# A Two-Helix Minibinder Against an Aldolase: Reading an Interface One Mutant at a Time

A glutamate stands out at this site: an acidic side chain on a target helix, offering a negative charge to any binder that can answer it. The target is 7,8-dihydroneopterin aldolase from *Balneicella halophila*, an enzyme of folate biosynthesis.

Target sequence: MKKGIIRIEDMKFYAYHGCFDKEKVVGTPFAVSVRMEYDASKAMESDDIDDALNYQKAYELIAEEMQETSNLLEHVAQRILNCLYDNFSELCFARVQVKKIAPPMGGEMSNVSLTLER

Starting binder sequence: NEEFAKIIEENFLMQLEYLQTYAEFVKQNPTEKREEFFKKNLKNVKKSYKKYKNLFSEEAKKKYKKVIKEVE

Here is the predicted structure of the unmutated complex.
Amino acid sequence: MKKGIIRIEDMKFYAYHGCFDKEKVVGTPFAVSVRMEYDASKAMESDDIDDALNYQKAYELIAEEMQETSNLLEHVAQRILNCLYDNFSELCFARVQVKKIAPPMGGEMSNVSLTLER
Amino acid sequence: NEEFAKIIEENFLMQLEYLQTYAEFVKQNPTEKREEFFKKNLKNVKKSYKKYKNLFSEEAKKKYKKVIKEVE
Repeated sequence: MKKGIIRIEDMKFYAYHGCFDKEKVVGTPFAVSVRMEYDASKAMESDDIDDALNYQKAYELIAEEMQETSNLLEHVAQRILNCLYDNFSELCFARVQVKKIAPPMGGEMSNVSLTLER
Repeated sequence: NEEFAKIIEENFLMQLEYLQTYAEFVKQNPTEKREEFFKKNLKNVKKSYKKYKNLFSEEAKKKYKKVIKEVE
């Protein structure tokens, strides 16, 4: 068996995750990154796009999850992990980073991020 | 307060910019789902404006009206 690794870096979304009223109303820019490790053996032999992990499908699934508001970054990241495992049976490992860009905290930070693995 | 109003306006301007960019993306790459997401984003921008317009500068209000006209 050969392990493949797909990374999708800094997928851009505008979303409303957060506990505060302004976050729920005005929202915040987000960047989501994923690392997916999967059994690539079939795709390596067949040269068939249908046997590969479809990263365009992964993007669209993540986009749908980002449209559903959560209070906590932990909850968003868990929903994304659940969604990836529910849709990709070949998945062996996933790391999801949810990055809130320019959070409305009044501080001098560029972002806050949360990473979960399964 | 003054700091709150400034933060809200800055985020709203980012919300507007995202709407413009996404509108152009959907125009060039339409799917039913992308059009639904655009309509949802448009509704959210209008909701933000209605709730917070009294905190916004005249420049931000002017930009809102321009962007809405462009994307509708």

That glutamate is the target's E64. Near it lie the target's E60 and Y59. Elsewhere the site offers a greasy patch (V25, V26) beside a positive K22, a strand with F13 and Y14, and a loop running from P103 to G106. The binder covers this surface with two helices. Helix 1 meets K22, V26 and the strand, while helix 2 places K33 in a salt bridge with E64.

Structures and outcomes alike are computed, not measured. Each mutant is compared with the current lead, which at first is the starting design. Its mutations come first, so that the reader can guess before reading on.

## I8->Q, F12->M, Q15->L, K33->Y

In the binder, I8 rests against the target's K22 and V26, and F12 grazes V26. Q15 lies on Y14 and V26 and hydrogen-bonds to Y16, while K33 pairs with E64. The mutant is predicted to weaken binding, so the current lead stays. The model does not settle on a trustworthy pose, leaving the new contacts unknown. One possible reason is that polar Q8 suits greasy V26 less well than I8 does.

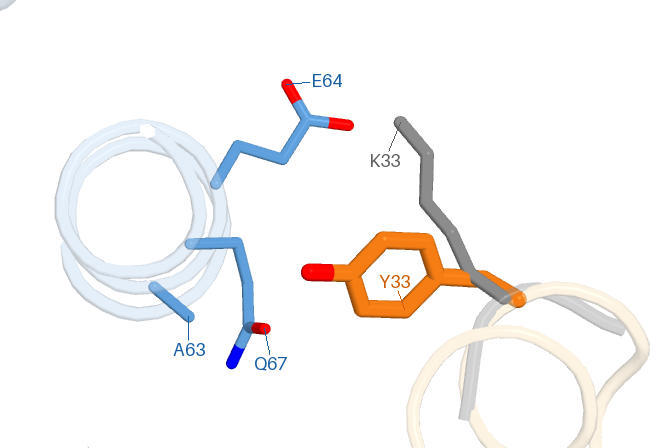
Binder mutation K33->Y near the target's A63, E64 and Q67, laid onto the earlier design's pose, with the old side chain gray, the new one orange and the target blue. Only one of the repeated predictions is pictured each time, with dashes for its possible hydrogen bonds; the text counts only contacts that most of the models share.

## I8->P, M14->L, R34->K, S48->L

I8 again covers the target's K22 and V26. M14 sits on P29, R34 brushes E60, and the side chain of S48 hydrogen-bonds to the backbone of V25. This mutant underperforms the current lead in silico and is dropped. Its pose, too, is unreliable. Proline disfavors helix, so P8 may disturb helix 1 itself, though the other mutations could share the blame.

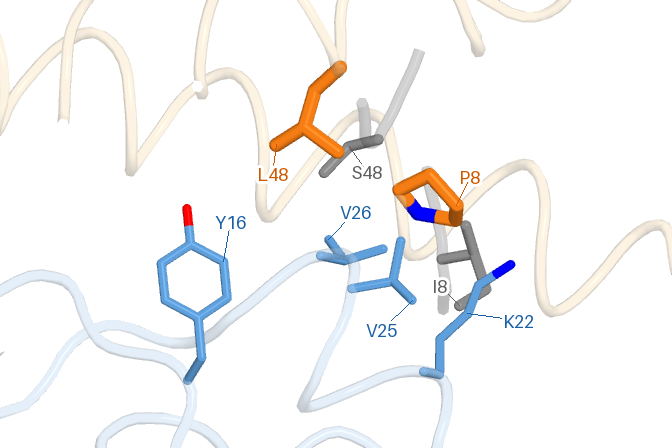
Binder mutations S48->L and I8->P near the target's Y16, K22, V25 and V26.

## I8->V, N11->R, F37->I, S48->Q

Here N11 matters twice: its backbone hydrogen-bonds to the target's Y14, and its side chain to the backbone of G27. F37 lies against E64 and Q67, while I8 and S48 act as before. The mutations are predicted to be harmless together, with no clear change, and the current lead is kept. V8 still covers V26, R11 keeps both hydrogen bonds and adds one to the backbone of A102, I37 rests on A63 and Q67, and Q48 still bonds to V25's backbone. Greasy V8 is probably a close enough stand-in for I8.

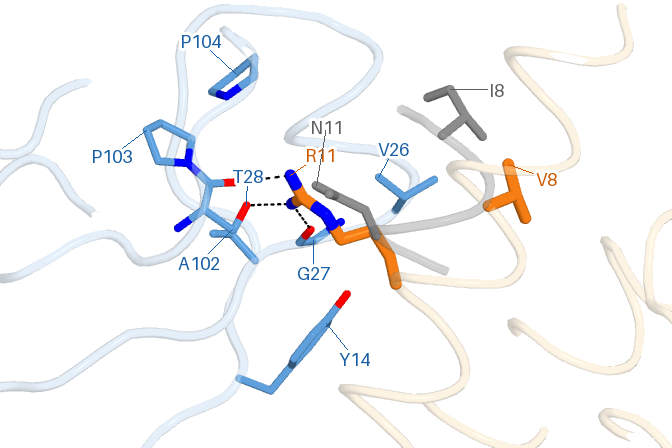
Binder mutations N11->R and I8->V near the target's Y14, V26, G27, T28, A102, P103 and P104.

## E3->H, F4->K, K40->L, Y52->L

E3 has no lasting contact with the target. F4 covers K22, K40's side chain hydrogen-bonds to the backbone of Q67, and Y52 lies across V25 and V26. The mutant is predicted to weaken binding, and the current lead remains. No dependable pose shows what the new residues do. K4 would bring a positive charge towards the target's positive K22, a likely but unproven source of trouble.

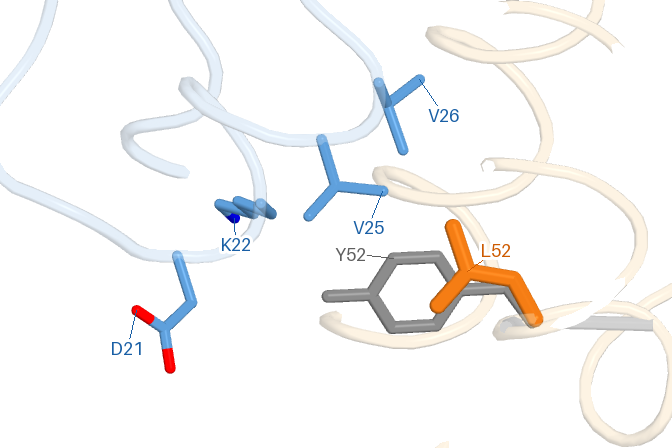
Binder mutation Y52->L near the target's D21, K22, V25 and V26, laid onto the earlier design's pose.

## I7->Y, R34->M

I7 touches the target's K22 and P104, and R34 only skims E60. This mutant far outperforms the current lead in silico and replaces it. The binder shifts its pose: Y7 meets K22 and P103, M34 settles on Y59 and E60, and Y18 gains a side-chain hydrogen bond to the backbone of F30. The larger, aromatic Y7 may cover its part of the site better, but the two mutations are not separated.

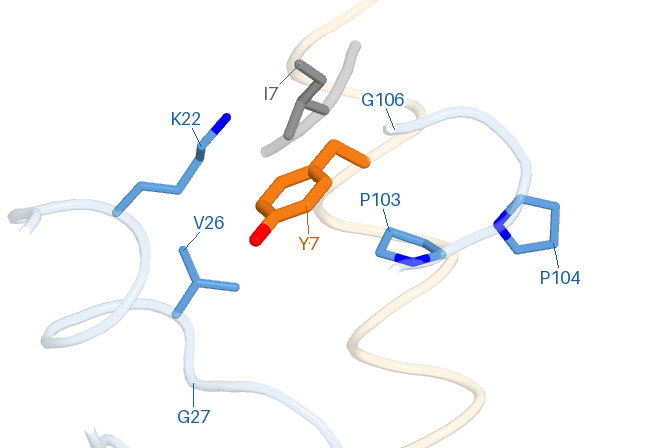
Binder mutation I7->Y near the target's K22, V26, G27, P103, P104 and G106.

## Y7->I, N11->L, N29->Q, F37->L

In the shifted pose Y7 contacts the target's K22 and P103, and N11's side chain bonds to the backbone of G27. N29 touches Q56, and F37 reaches F13, A63 and Q67. The mutant shows a large predicted loss and is not carried forward. I7 keeps P103 but not K22, L11 swaps its hydrogen bond for V26, T28 and P103, Q29 still meets Q56, and L37 loses F13. Giving up the aromatic ring at position 7 may contribute, though four mutations act at once.

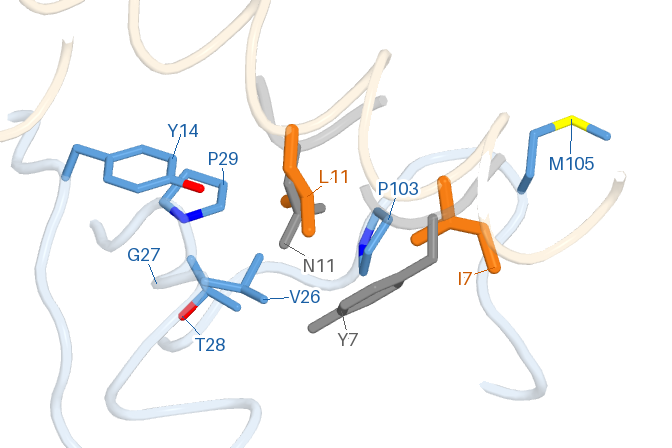
Binder mutations N11->L and Y7->I near the target's Y14, V26, G27, T28, P29, P103 and M105.

## F25->T, K33->R, K40->I, Y52->F

F25 lies on the target's Y59, K33 holds its salt bridge with E64, K40 rests on Q67, and Y52 covers V26. The set is predicted to strengthen binding, and this mutant becomes the current lead. T25, I40 and F52 keep their predecessors' contacts. R33 retains the salt bridge and also leans on E60 and E64. A positive side chain that meets both acids is a plausible contributor, but the gain belongs to the set.

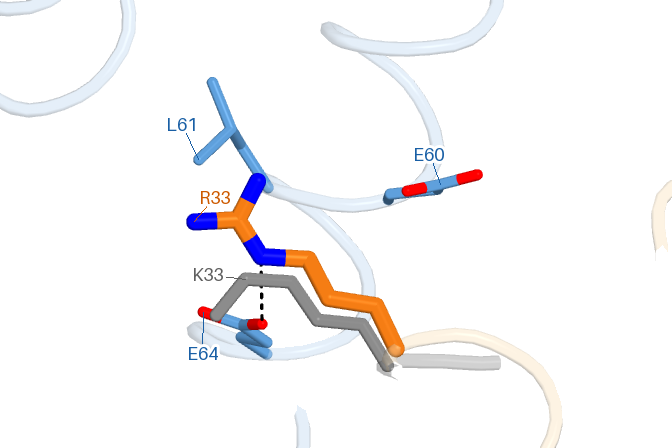
Binder mutation K33->R near the target's E60, L61 and E64.

## N11->L, M34->L, F37->Y, I40->V

N11 now rests on the target's V26, M34 on Y59 and E60, F37 on F13, A63 and Q67, and I40 on Q67. Together the mutations are predicted to be harmful, and the current lead stands. L11 adds P29 and P103, while L34 and Y37 keep the old contacts. V40 only grazes Q67, perhaps because it is smaller; F4 also lets go of K22.

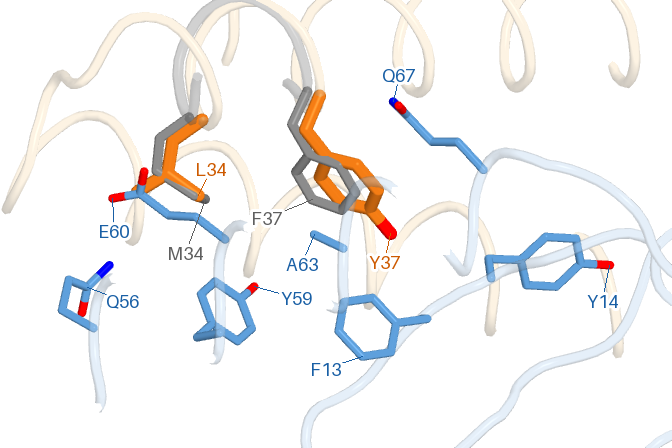
Binder mutations F37->Y and M34->L near the target's F13, Y14, Q56, Y59, E60, A63 and Q67.

## E36->R, N41->Q

E36 makes no lasting contact, and N41 lightly touches the target's Y14 and Q67. The mutant performs on a par with the current lead in silico, so nothing is carried forward. R36 forms a salt bridge with E64, and Q41 behaves like N41. Because R33 already pairs with E64, a second positive charge may add little.

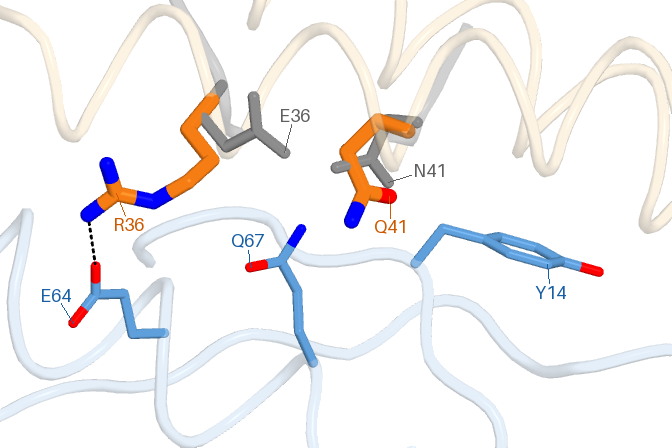
Binder mutations N41->Q and E36->R near the target's Y14, E64 and Q67.

## N11->R, Y22->V

N11 sits on the target's V26. Y22 lies on K12, and its side chain hydrogen-bonds to the backbones of K12 and Y14. The predicted loss is large, and the current lead is retained. R11 gains hydrogen bonds, including one to T28, yet V22 has no steady contact at all. Valine's side chain cannot hydrogen-bond, which probably matters here.

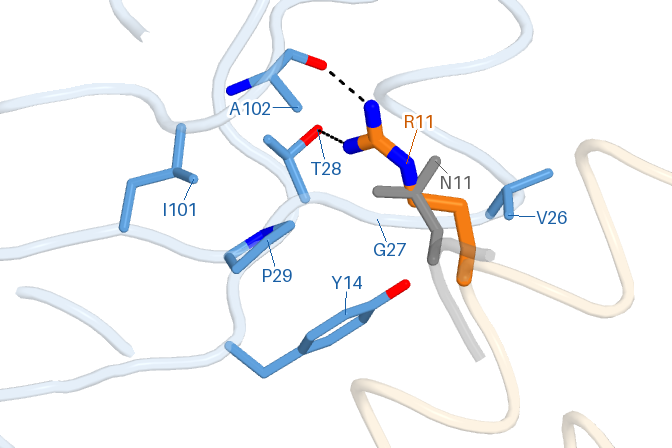
Binder mutation N11->R near the target's Y14, V26, G27, T28, P29, I101 and A102.

## E10->L, Y22->I, F37->Y, N41->H

E10 touches the target's P103 and M105, Y22 bonds to the strand as before, F37 covers F13, A63 and Q67, and N41 brushes Y14. This mutant falls far behind the current lead in silico and is set aside. L10 adds P104 and H41 rests on Y14, but Y37 loses F13 and I22 touches nothing steadily. Loss of Y22's polar hydroxyl is again a reasonable suspect.

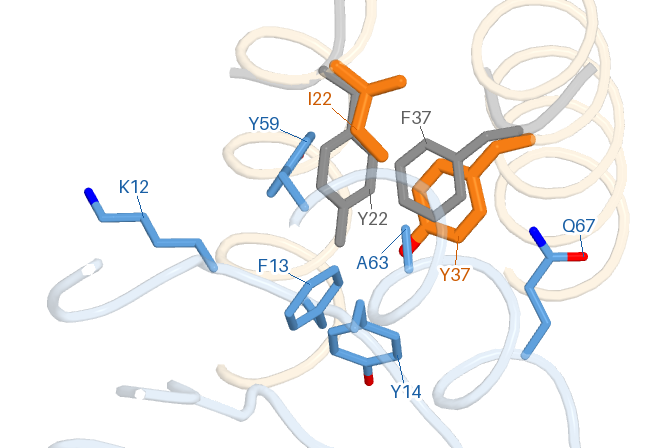
Binder mutations F37->Y and Y22->I near the target's K12, F13, Y14, Y59, A63 and Q67.

## Y22->I, F52->L

Y22 holds the target's K12 and Y14, while F52 covers V26. The pair is predicted to weaken binding severely, leaving the current lead in place. Neither I22 nor L52 keeps a steady contact. Both mutations remove an aromatic ring, which may explain the loss without saying which matters more.

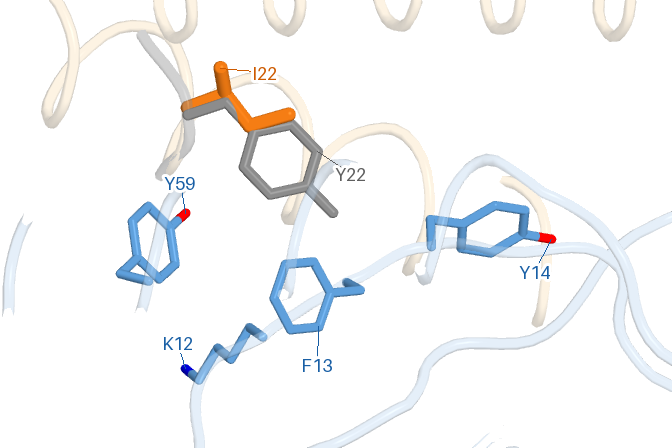
Binder mutation Y22->I near the target's K12, F13, Y14 and Y59.

## E10->L, Y18->W

E10 meets the target's P103 and M105. Y18 lies against K12, F13, Y14 and P29, and its side chain hydrogen-bonds to the backbone of F30. The mutant is predicted to be harmful, and the current lead holds. L10 gains P104; W18 bonds to K12's backbone instead but loses P29, and Y22 loses its K12 contacts. The bulkier W18 may fit less well, though E10->L is not excluded.

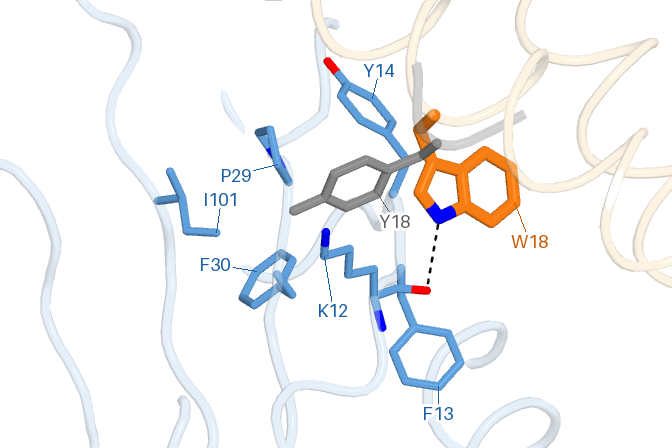
Binder mutation Y18->W near the target's K12, F13, Y14, P29, F30 and I101.

## E10->T, Y22->V

E10 and Y22 start from the same contacts with the target's loop and strand. A large predicted loss follows, and the current lead is unchanged. T10 touches P104 rather than P103 and M105, and V22 is again left without a steady partner. The missing hydrogen bonds of Y22 are the likelier cause, but the pair is not separated.

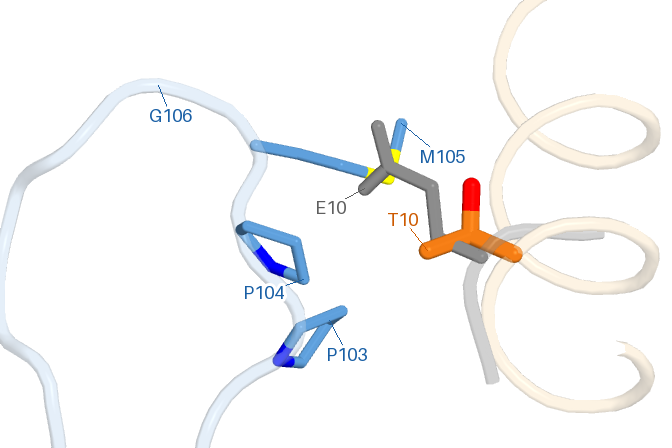
Binder mutation E10->T near the target's P103, P104, M105 and G106.

## Y7->W, Y18->I, T25->S, R33->H

Y7 covers the target's K22, V26 and P103; Y18 lies on the strand and bonds to F30's backbone; T25 rests on Y59; R33 pairs with E64. The mutations are predicted to be harmless as a set, and the current lead stays. W7 adds T28 and M105, and I18 keeps Y18's packing but not its hydrogen bond. S25 and H33 make only light contact. Aromatic W7 may offset losses elsewhere.

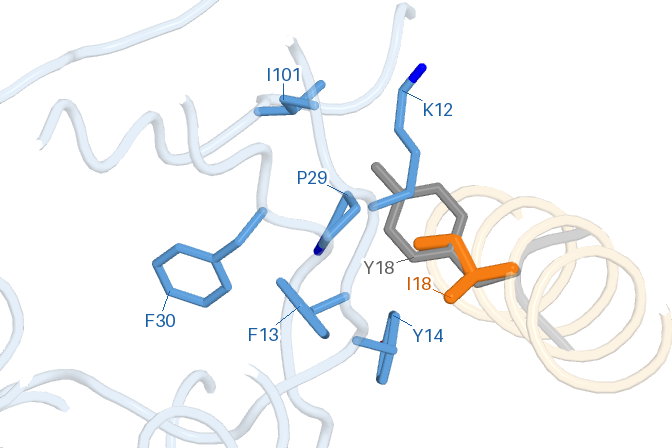
Binder mutation Y18->I near the target's K12, F13, Y14, P29, F30 and I101.

## E17->N, T31->Y, M34->T, F37->N

E17 skims the target's K12, T31 hydrogen-bonds to E60, M34 covers Y59 and E60, and F37 covers F13, A63 and Q67. The mutant is far weaker than the current lead by prediction and is rejected. N17 and T34 hold nothing steadily, Y31 moves to Q56, and N37 keeps only a hydrogen bond to Q67. Replacing greasy M34 and F37 with smaller, polar residues probably costs contact.

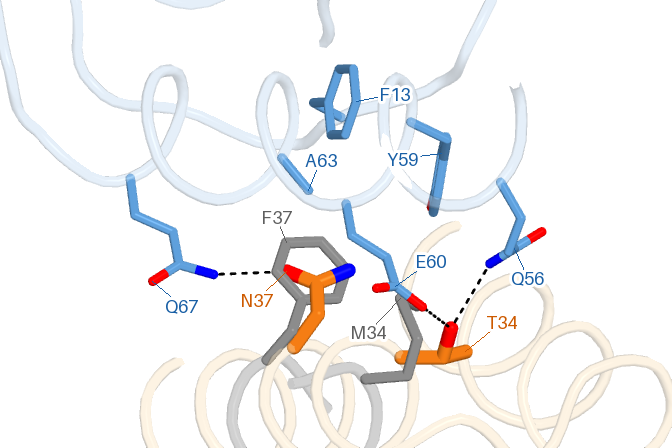
Binder mutations F37->N and M34->T near the target's F13, Q56, Y59, E60, A63 and Q67.

## I8->E, I40->Y

I8 rests on the target's V26 and I40 on Q67. Binding is predicted to weaken greatly, so the current lead survives. E8 still touches V26, and Y40 even adds a hydrogen bond to Q67's backbone, so the contacts alone do not explain the result. A charged E8 against greasy V26 is a plausible cause.

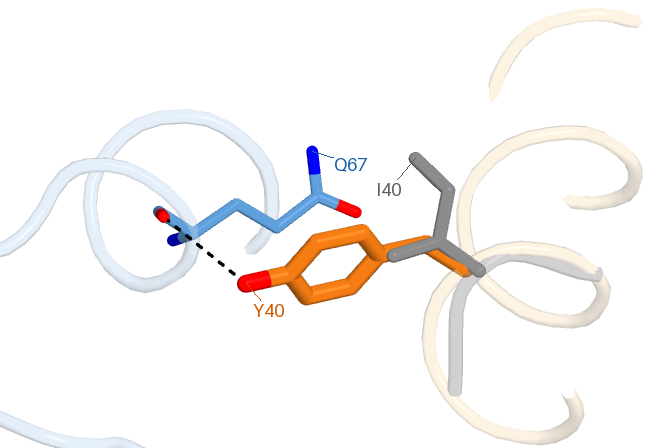
Binder mutation I40->Y near the target's Q67.

## Y22->F, M34->L, N41->Q, S48->Q

Y22 bonds to the target's strand, M34 covers Y59 and E60, N41 brushes Y14 and Q67, and S48 grazes Y16. The mutant underperforms by a wide margin in silico, and the current lead is kept. L34 and Q41 preserve the old contacts, and Q48 gains a hydrogen bond to V26's backbone. F22 keeps the ring but only skims Y59; its missing hydroxyl is a likely factor.

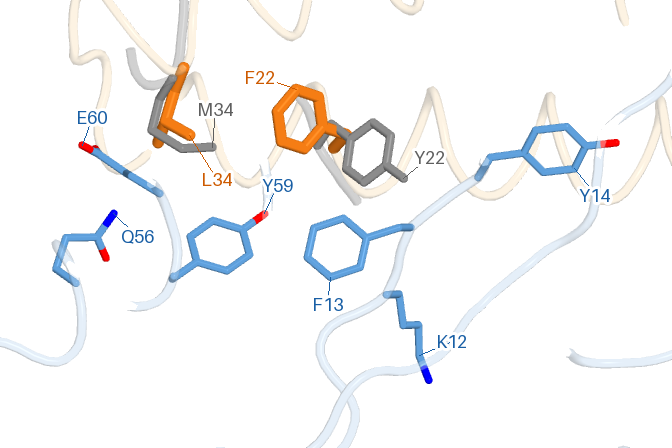
Binder mutations M34->L and Y22->F near the target's K12, F13, Y14, Q56, Y59 and E60.

## The Best Design

The overall best is the mutant that introduced F25->T, K33->R, K40->I and Y52->F on top of I7->Y and R34->M. It is predicted to bind far better than the starting design.

Final binder sequence: NEEFAKYIEENFLMQLEYLQTYAETVKQNPTERMEEFFKINLKNVKKSYKKFKNLFSEEAKKKYKKVIKEVE

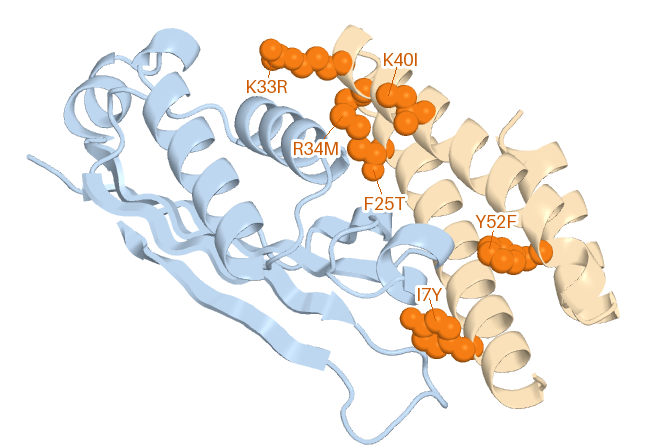
The whole final complex, with the target pale blue, the binder pale orange and the side chains that differ from the start shown as orange spheres.

## What This Target Wants from a Binder

On helix 1, the predictions favor an aromatic residue at position 7, facing the target's K22 and P103, and a greasy I or V at position 8, over V26. Proline, glutamate and glutamine at position 8 all appear in weakened mutants. Position 4 suits F, and K there is a risk beside K22.

Y22 looks most worth keeping. Every mutant that replaces it is predicted to be far worse, even with F, which points to the hydroxyl, although other mutations are always present. Position 18 is more forgiving: I is tolerated in one set, while W appears in a weakened one. E10 is best left alone, since L and T occur only in losing sets.

On helix 2, a positive R33 suits the target's E60 and E64, though H33 passes in one mixed set. M34 and F37 favor greasy contact, and small polar replacements look unwise. Position 52 favors an aromatic over V26; both mutants with L there lose. I40 is the predictions' choice against Q67, but its rivals were never tested alone.

Finally, extra contacts are not a guarantee: several mutants gain them and are still predicted to bind worse.